# Side-chain swaps in a nanobody against a bacterial thioesterase domain

## The target and its site

The target is a bacterial thioesterase domain-containing protein. The site lies mostly on its β-strands and an adjoining loop, where acidic side chains mix with threonines and valines. The binder is a nanobody of 113 residues.

Target sequence: MLSTEQMNAHTRNTLVGHLGIDFTVSEDGYVEATMPVDERTIQSYGYLHGGATIALAETVAGVGTFSIALPDKSCVGMQISASHISSARTGETVVAKGQIIHRGKSTHVWDVNVYAVDDNRLISTIRVTNAIVKNRNPSIFAE

Starting nanobody: DVQLVESGGGLVQPGGSLRLSCAASESISPRSFMAWYRQGPGEQRELVAVIFGNGKTTYADSVKGRFTISRDNAKNMVYLLMSNLRPEDTAVYYCNRDGDDPWGQGTQVTVSS

Folding the sequences together gives this model.
């Protein structure tokens, strides 16, 4: 399993780091990350953008699958289904709590619920399906 | 089901310091964030400080640089070190898990000359 420090280092110079996403829990089949509600993640009225919330959930599920599937397999996103329940305002922080619900050989399915840290308000509930593709490179343990 | 008991409040002069303690009745999961909230007279309860499973902390702007949250998992304790206290910090302070029920009775902090 990747540690939260490793997850953050791997994603720092990507869209994930640009959105301010920060991993806070890494366990087998369970991942948490935070994201700020600020100029990076808001829509034009100052509320958290639903697409940024989806990016957070995809990140949590994707890194979670990647951490399980290493070293010999690749992970790609297949489907995301999101229900946005409540809004969050500029200045808040949200936390995504991802739990794997299906751990197949060729697919993982994650439930990712996103909460406002201030009051535990459910912001979004999101289902993510990841495809696991066998790495054709025989050198599967490059360190 | 976890019981949370706050202590360490009291009367303090402006500029003073206090350390609040929160005793949990059982181990606190690393999947839970722990937080301090406060509620002033006639006000809504507001978030003050948060500590996440990996030790990351966040603070409300009004207390940033003055307050420090910490946790001691071996003792099932959460702390709030409050420095440079101001009259507007007067409130009942609550420790909580995940911002969710149940809530304790809190501990009163009064900052007054």
């Amino acid at each position: 399993m990747l540690s939260t420090e490793q997850m953050n280092a791997h994603t720092r110079n990507t869209l994930v780091g640009h959105l301010g996403i920060d991993f806070t829990v890494s366990e087998d089949g369970y991942v948490e990350a935070t994201m700020p509600v600020d100029e990076r993640t808001i829509q034009s009225y100052g509320y958290l953008h639903g697409g940024a919330t989806i990016a957070l959930a995809e990140t949590v599920a994707g890194v979670g699958t990647f951490s399980i599937a290493l070293p010999d397999k690749s992970c790609v996103g297949m489907q995301i289904s999101a229900s946005h329940i409540s809004s969050a305002r500029t200045g808040e922080t949200v936390v995504a709590k991802g739990q794997i619900i299906h751990r197949g050989k060729s697919t993982h399915v994650w439930d990712v619920n996103v909460y406002a840290v201030d009051d535990n308000r459910l912001i979004s509930t999101i289902r993510v399906t990841n495809a696991i593709v066998k790495n054709r490179n025989p050198s599967i343990f490059a360190e | 089901d976890v019981q949370l008991v706050e202590s360490g409040g009291g009367l303090v002069q402006p500029g003073g310091s206090l350390r609040l303690s929160c005793a949990a009745s059982e181990s606190i999961s690393p999947r839970s964030f722990m937080a301090w909230y406060r509620q002033g007279p006639g006000e809504q309860r507001e978030l003050v400080a948060v500590i996440f499973g990996n030790g990351k902390t966040t603070y409300a702007d009004s207390v940033k640089g003055r307050f420090t949250i910490s946790r001691d998992n071996a003792k099932n304790m959460v702390y709030l070190l409050m420095s440079n206290l101001r009259p507007e910090d007067t409130a009942v302070y609550y420790c909580n898990r995940d911002g969710d029920d149940p809530w304790g009775q809190g501990t009163q902090v009064t900052v007054s000359s």

Numbering runs sequentially along each chain and follows no antibody scheme. Every structure and effect reported here comes from a computer's assessment of the interface, and none is measured. Each mutant carries one swap in the nanobody and is compared with the working design, the best found up to that point.

## P30E

P30, in CDR1, only brushes target V25 and E27. Relative to the working design, P30E greatly weakens the predicted association. The model cannot place the mutant reliably on the target, possibly because the new carboxylate is repelled by target E27.

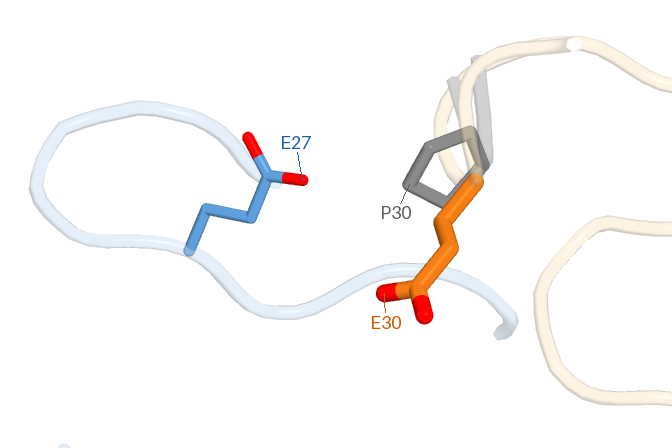
P30E overlaid on the earlier pose near target E27, with the old side chain gray, the new one orange and target residues blue. In every panel, a dashed line is a polar contact in that particular model; a bond that most other predictions lack is treated as absent in the text.

## R31G

R31, also in CDR1, lies against target E27 and Y30 and forms a salt bridge with E27. The R31G mutant's computed affinity is seemingly far lower than the working design's. No dependable pose emerges. Glycine has no side chain, so it presumably gives up both the charge pairing and the packing.

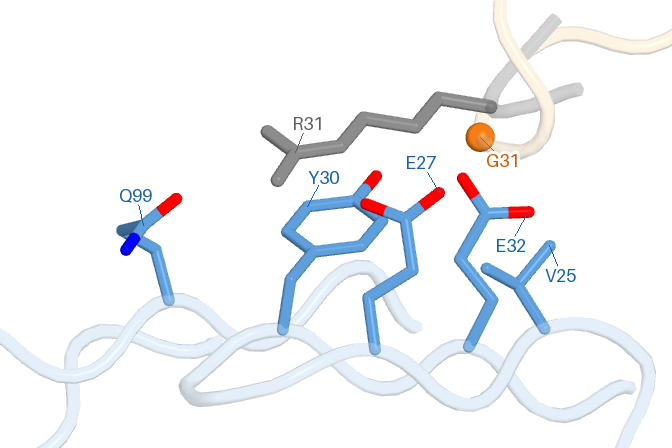
R31G overlaid on the earlier pose, with target E27 and Y30.

## G99R

G99, in CDR3, grazes target D119 and N120. With G99R, the modelled grip on the target loosens, and the binding geometry becomes uncertain. Although arginine might seem a good partner for D119, the loop may lack room for it or depend on glycine's backbone freedom.

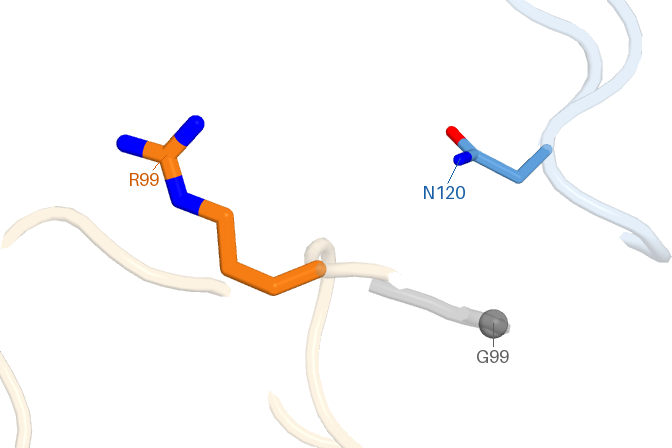
G99R overlaid on the earlier pose, with target N120.

## F33Y

F33, in CDR1, rests on target V117. By the model's reckoning, the F33Y mutant is a stronger binder, and it becomes the working design. Tyrosine retains the packing and adds a hydrogen bond to the backbone of V117. The gain probably comes from placing a hydroxyl within reach of a partner while leaving the ring's hydrophobic contact intact.

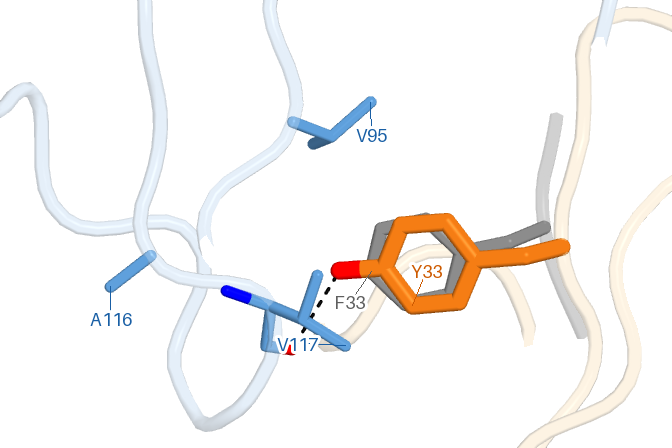
F33Y beside target V95, A116 and V117.

## F52H

F52, in CDR2, packs across target T24, T34 and V117. Under F52H, predicted binding is much worse, with no well-defined pose. Histidine is smaller and more polar than phenylalanine, and likely makes a poor cover for the methyl groups of two threonines and a valine.

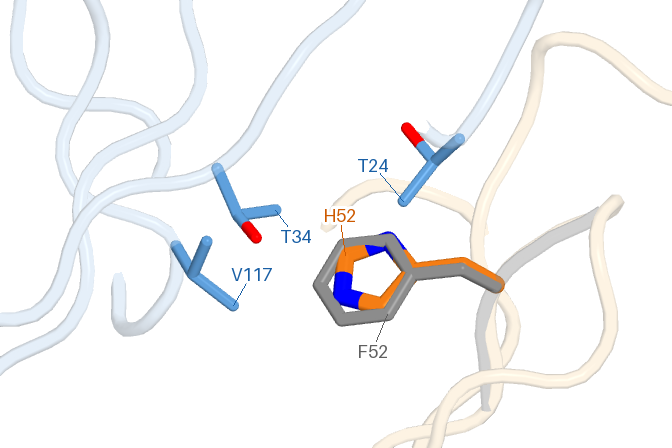
F52H overlaid on the earlier pose, with target T24, T34 and V117.

## D98K

D98, in CDR3, forms a salt bridge with target K97 in the starting design, but in the working design only skims K97 and N120. D98K sharply weakens the predicted association, and the mutant has no trustworthy placement. Reversing the charge puts one lysine near another, so repulsion is a plausible contributor.

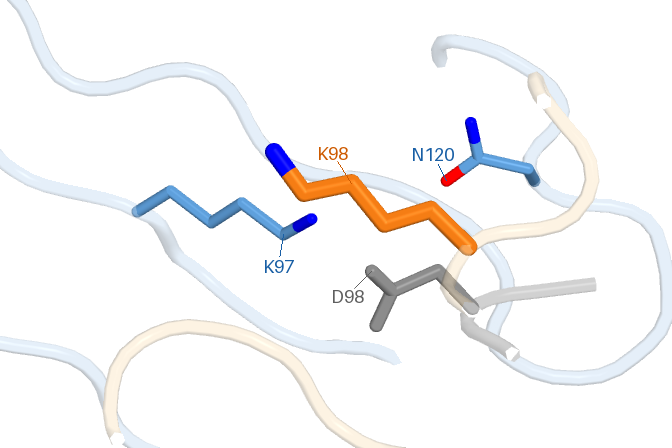
D98K beside target K97 and N120.

## D98Y

Here the same aspartate, in light contact with target K97 and N120, becomes an uncharged aromatic residue. The D98Y mutant's affinity appears far lower in the prediction, and its pose is unresolved. Repulsion cannot explain this case. The ring may be too bulky, or the negative charge may matter more than its faint contacts suggest.

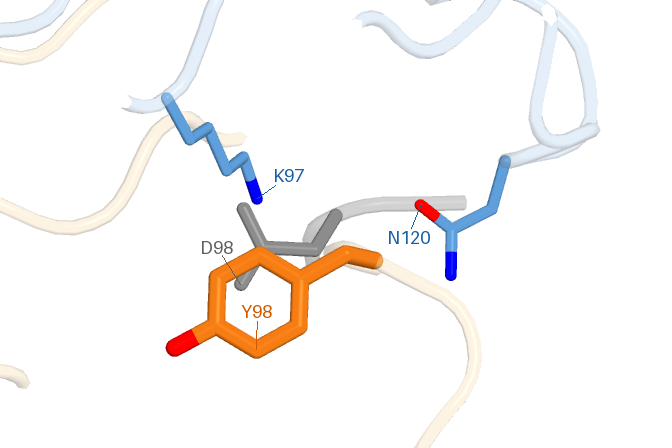
D98Y overlaid on the earlier pose, with target K97 and N120.

## R31S

Serine replaces the arginine that pairs with target E27 and leans on target Y30. The predicted grip of the R31S mutant loosens greatly, leaving no convincing complex. Serine can donate a hydrogen bond, but it is neutral and probably too short to stand in for arginine.

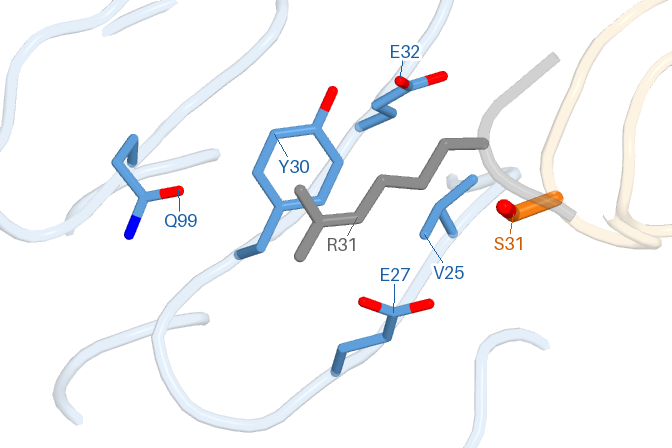
R31S overlaid on the earlier pose, with target E27 and Y30.

## D100N

D100, in CDR3, makes only marginal contact with target N120. The model rates the D100N mutant about as good a binder as the working design, and the swap is not kept. The asparagine packs against N120 and hydrogen-bonds to it, yet these contacts bring no clear benefit. A hydrogen bond at an exposed edge may do little more than replace one to water.

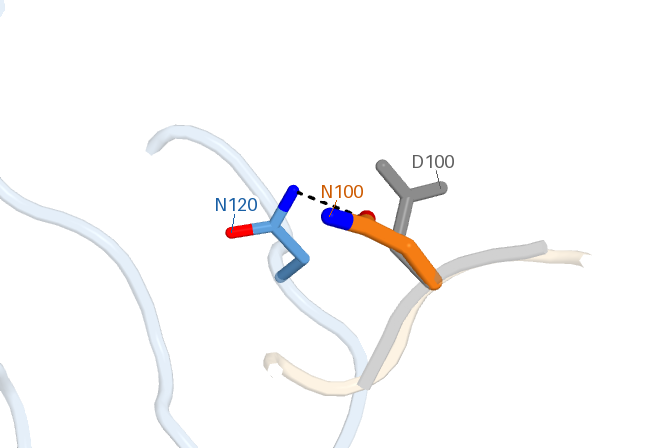
D100N beside target N120.

## T58I

T58, in CDR2, has no consistent contact with the target. Under T58I, computed binding is better, and the swap joins F33Y in the working design. Isoleucine packs against target T93. It is β-branched like threonine but longer and nonpolar, so it likely extends the interface without disturbing the local backbone.

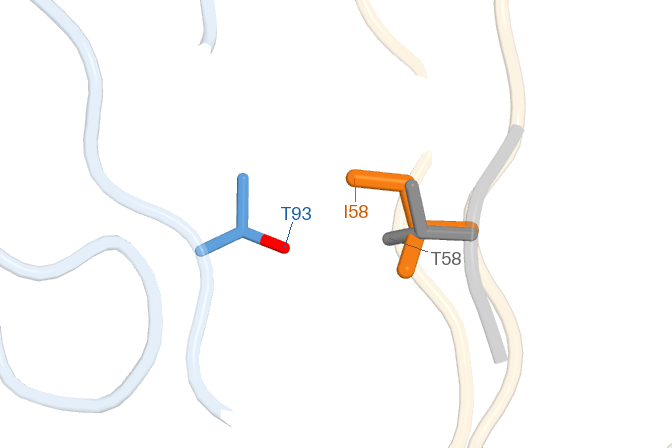
T58I beside target T93.

## D98V

D98, still only brushing target K97 and N120, now becomes valine. Relative to the working design, D98V greatly weakens the predicted association. Valine packs on N120, but other contacts shift. Nanobody Y33 loses both its packing and its hydrogen bond with target V117 and lies against target V95 and K97 instead, while framework Y37 no longer packs on target D118. Removing the aspartate seems to alter how the nanobody sits, at a cost the new contacts do not repay.

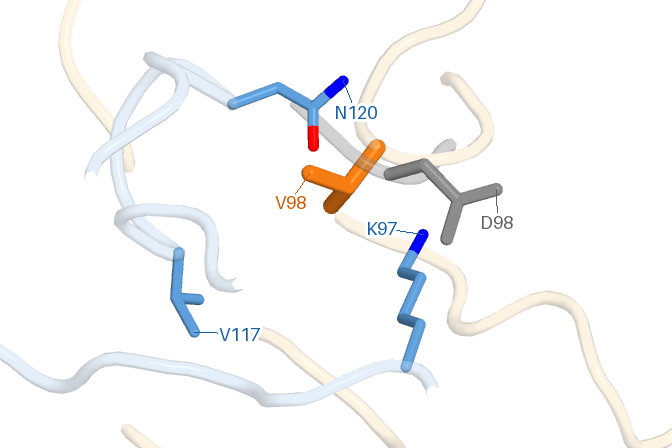
D98V with target K97, V117 and N120.

## K56Y

K56, in CDR2, packs along target D22 and T24 and forms a salt bridge with D22. The K56Y mutant seemingly has a far lower computed affinity, and the model settles on no reliable pose. Tyrosine offers packing surface but no positive charge, and its rigid ring may not fit where the flexible lysine lies.

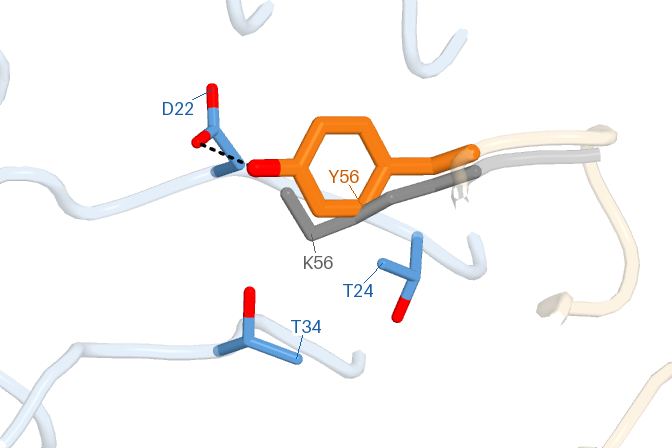
K56Y beside target D22, T24 and T34.

## Y33D

Y33 lies on target V117 and hydrogen-bonds to its backbone. With Y33D, the modelled grip loosens drastically and the pose becomes uncertain. Aspartate lacks the ring that phenylalanine and tyrosine share, and it brings a negative charge toward a hydrophobic patch near target E32. Either change could account for the loss.

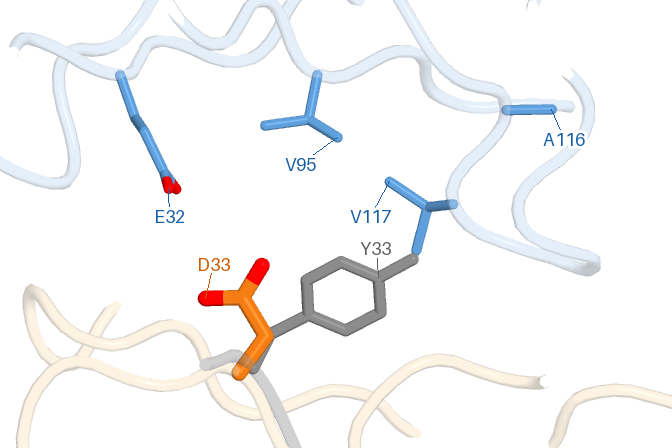
Y33D overlaid on the earlier pose, with target E32, V95, A116 and V117.

## V50F

V50, in CDR2, also packs against target V117. By the model's reckoning, the V50F mutant is a much weaker binder, with no credible placement. Both residues are hydrophobic, so size is the likely problem: nanobody Y33 and F52 already surround V117, and a third ring may crowd it.

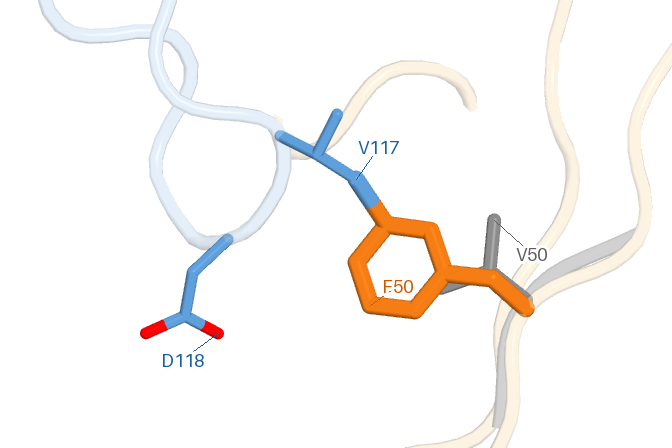
V50F beside target V117 and D118.

## R31H

Histidine now takes the place of R31, the salt-bridge partner of target E27 and a neighbor of target Y30. Under R31H, predicted binding is far worse. The histidine does reach the target, packing on V25, E27 and Y30 and hydrogen-bonding to E27, but the salt bridge is gone. Since histidine is mostly uncharged at neutral pH, this suggests that packing and a hydrogen bond cannot replace the charge pair.

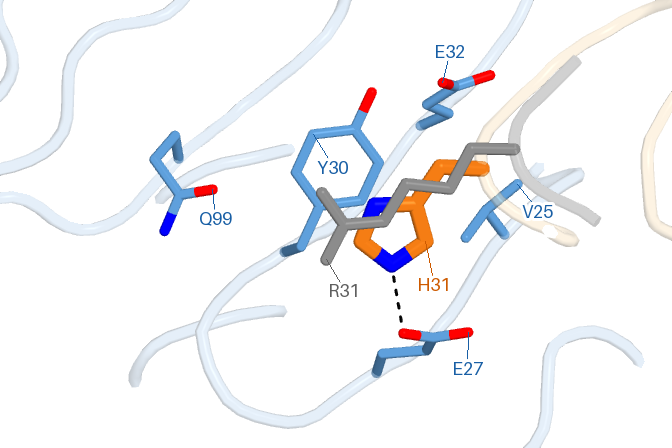
R31H with target V25, E27 and Y30.

## P30V

In the current working design, P30 just touches target V25. P30V strengthens the predicted association and is carried forward with F33Y and T58I. Valine itself only grazes target V25 and E27, while in CDR3 nanobody D100 gains a hydrogen bond to target N120. The local contacts do not explain the gain. Replacing proline may let CDR1 settle differently, with valine avoiding the charge that glutamate brings near E27.

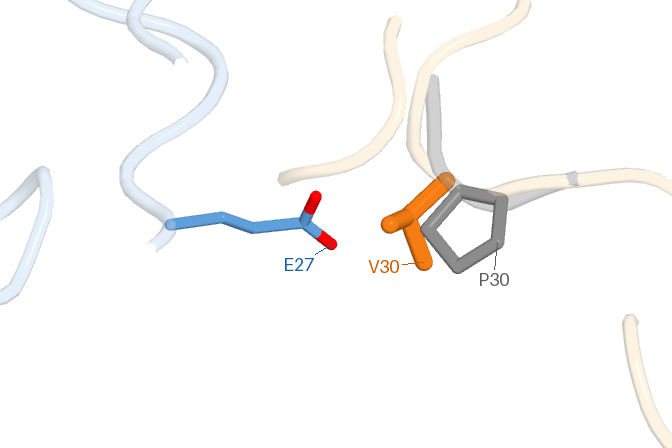
P30V beside target E27.

## R31I

R31, still packed against target E27 and Y30 and paired with E27, is exchanged for isoleucine. The R31I mutant's computed affinity appears far lower than the working design's, and no clear pose is found. Hydrophobic bulk seems no substitute for arginine's reach and positive charge, which glycine, serine and histidine also lack.

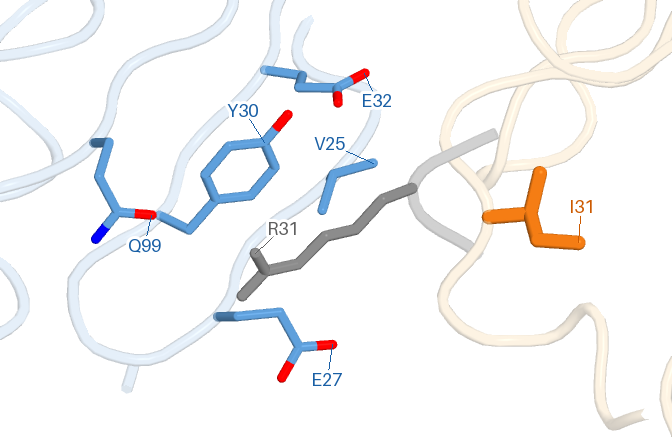
R31I overlaid on the earlier pose, with target E27 and Y30.

## D98N

In this working design, D98 once again forms a salt bridge with target K97. The predicted grip of the D98N mutant loosens greatly. Asparagine keeps only faint contact with target K97 and N120. Because it nearly matches aspartate in size and shape, this swap points most directly to the negative charge as the feature that matters, and lysine, tyrosine and valine lack that charge too.

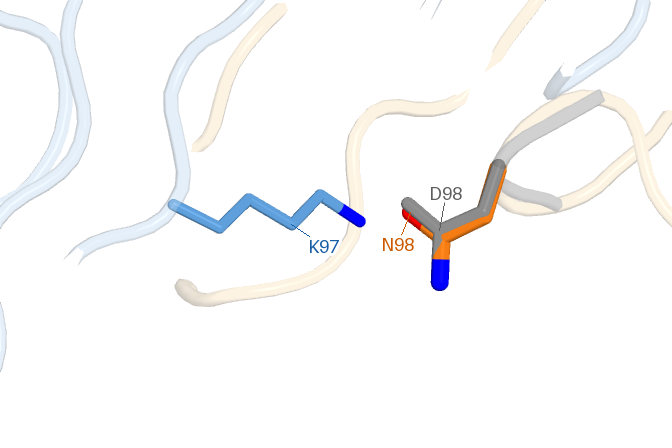
D98N beside target K97.

## The resulting design

The best design combines P30V, F33Y and T58I. It is predicted to bind far better than the starting nanobody, and its interface is modelled with confidence.

Final nanobody: DVQLVESGGGLVQPGGSLRLSCAASESISVRSYMAWYRQGPGEQRELVAVIFGNGKTIYADSVKGRFTISRDNAKNMVYLLMSNLRPEDTAVYYCNRDGDDPWGQGTQVTVSS

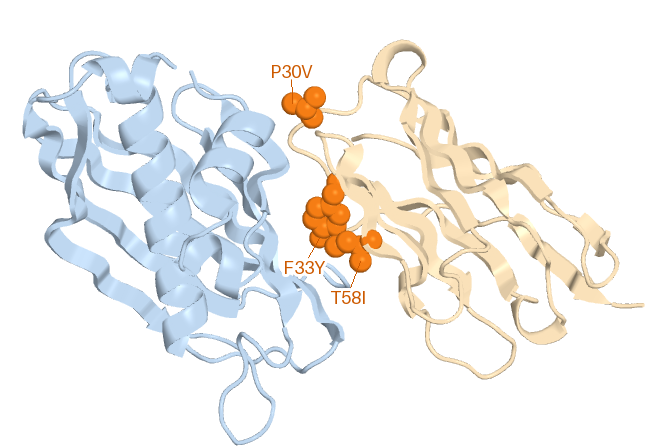
The whole final complex, with the target pale blue, the nanobody pale orange and the side chains that differ from the start as orange spheres.

## What this target wants from a binder

The predictions favor a closely fitted nonpolar cluster around target V117. In the nanobody, this means tyrosine at 33, which both packs and bonds to the backbone, a compact valine at 50, and phenylalanine at 52, which also covers target T24 and T34. Isoleucine at 58 extends the packing to target T93, and valine is preferred at 30, for less certain reasons.

Around this cluster, the predictions favor three charge pairs: nanobody R31 with target E27, nanobody K56 with target D22, and nanobody D98 with target K97. Every replacement tried at these positions carries a large predicted cost. Position 100, beside target N120, accepts aspartate or asparagine about equally.

Other nanobody residues contribute contacts but are untested. Framework Y37 and L47 pack on target D118, with Y37 also bonding to its backbone, and N54 hydrogen-bonds to target T4 and the backbone of target F23.

The predictions argue against neutralizing or reversing the paired charges, placing an acid at 30 or 33, enlarging V50 to a ring, making F52 more polar, or replacing G99 with arginine. They favor modest additions that leave the existing packing and salt bridges in place.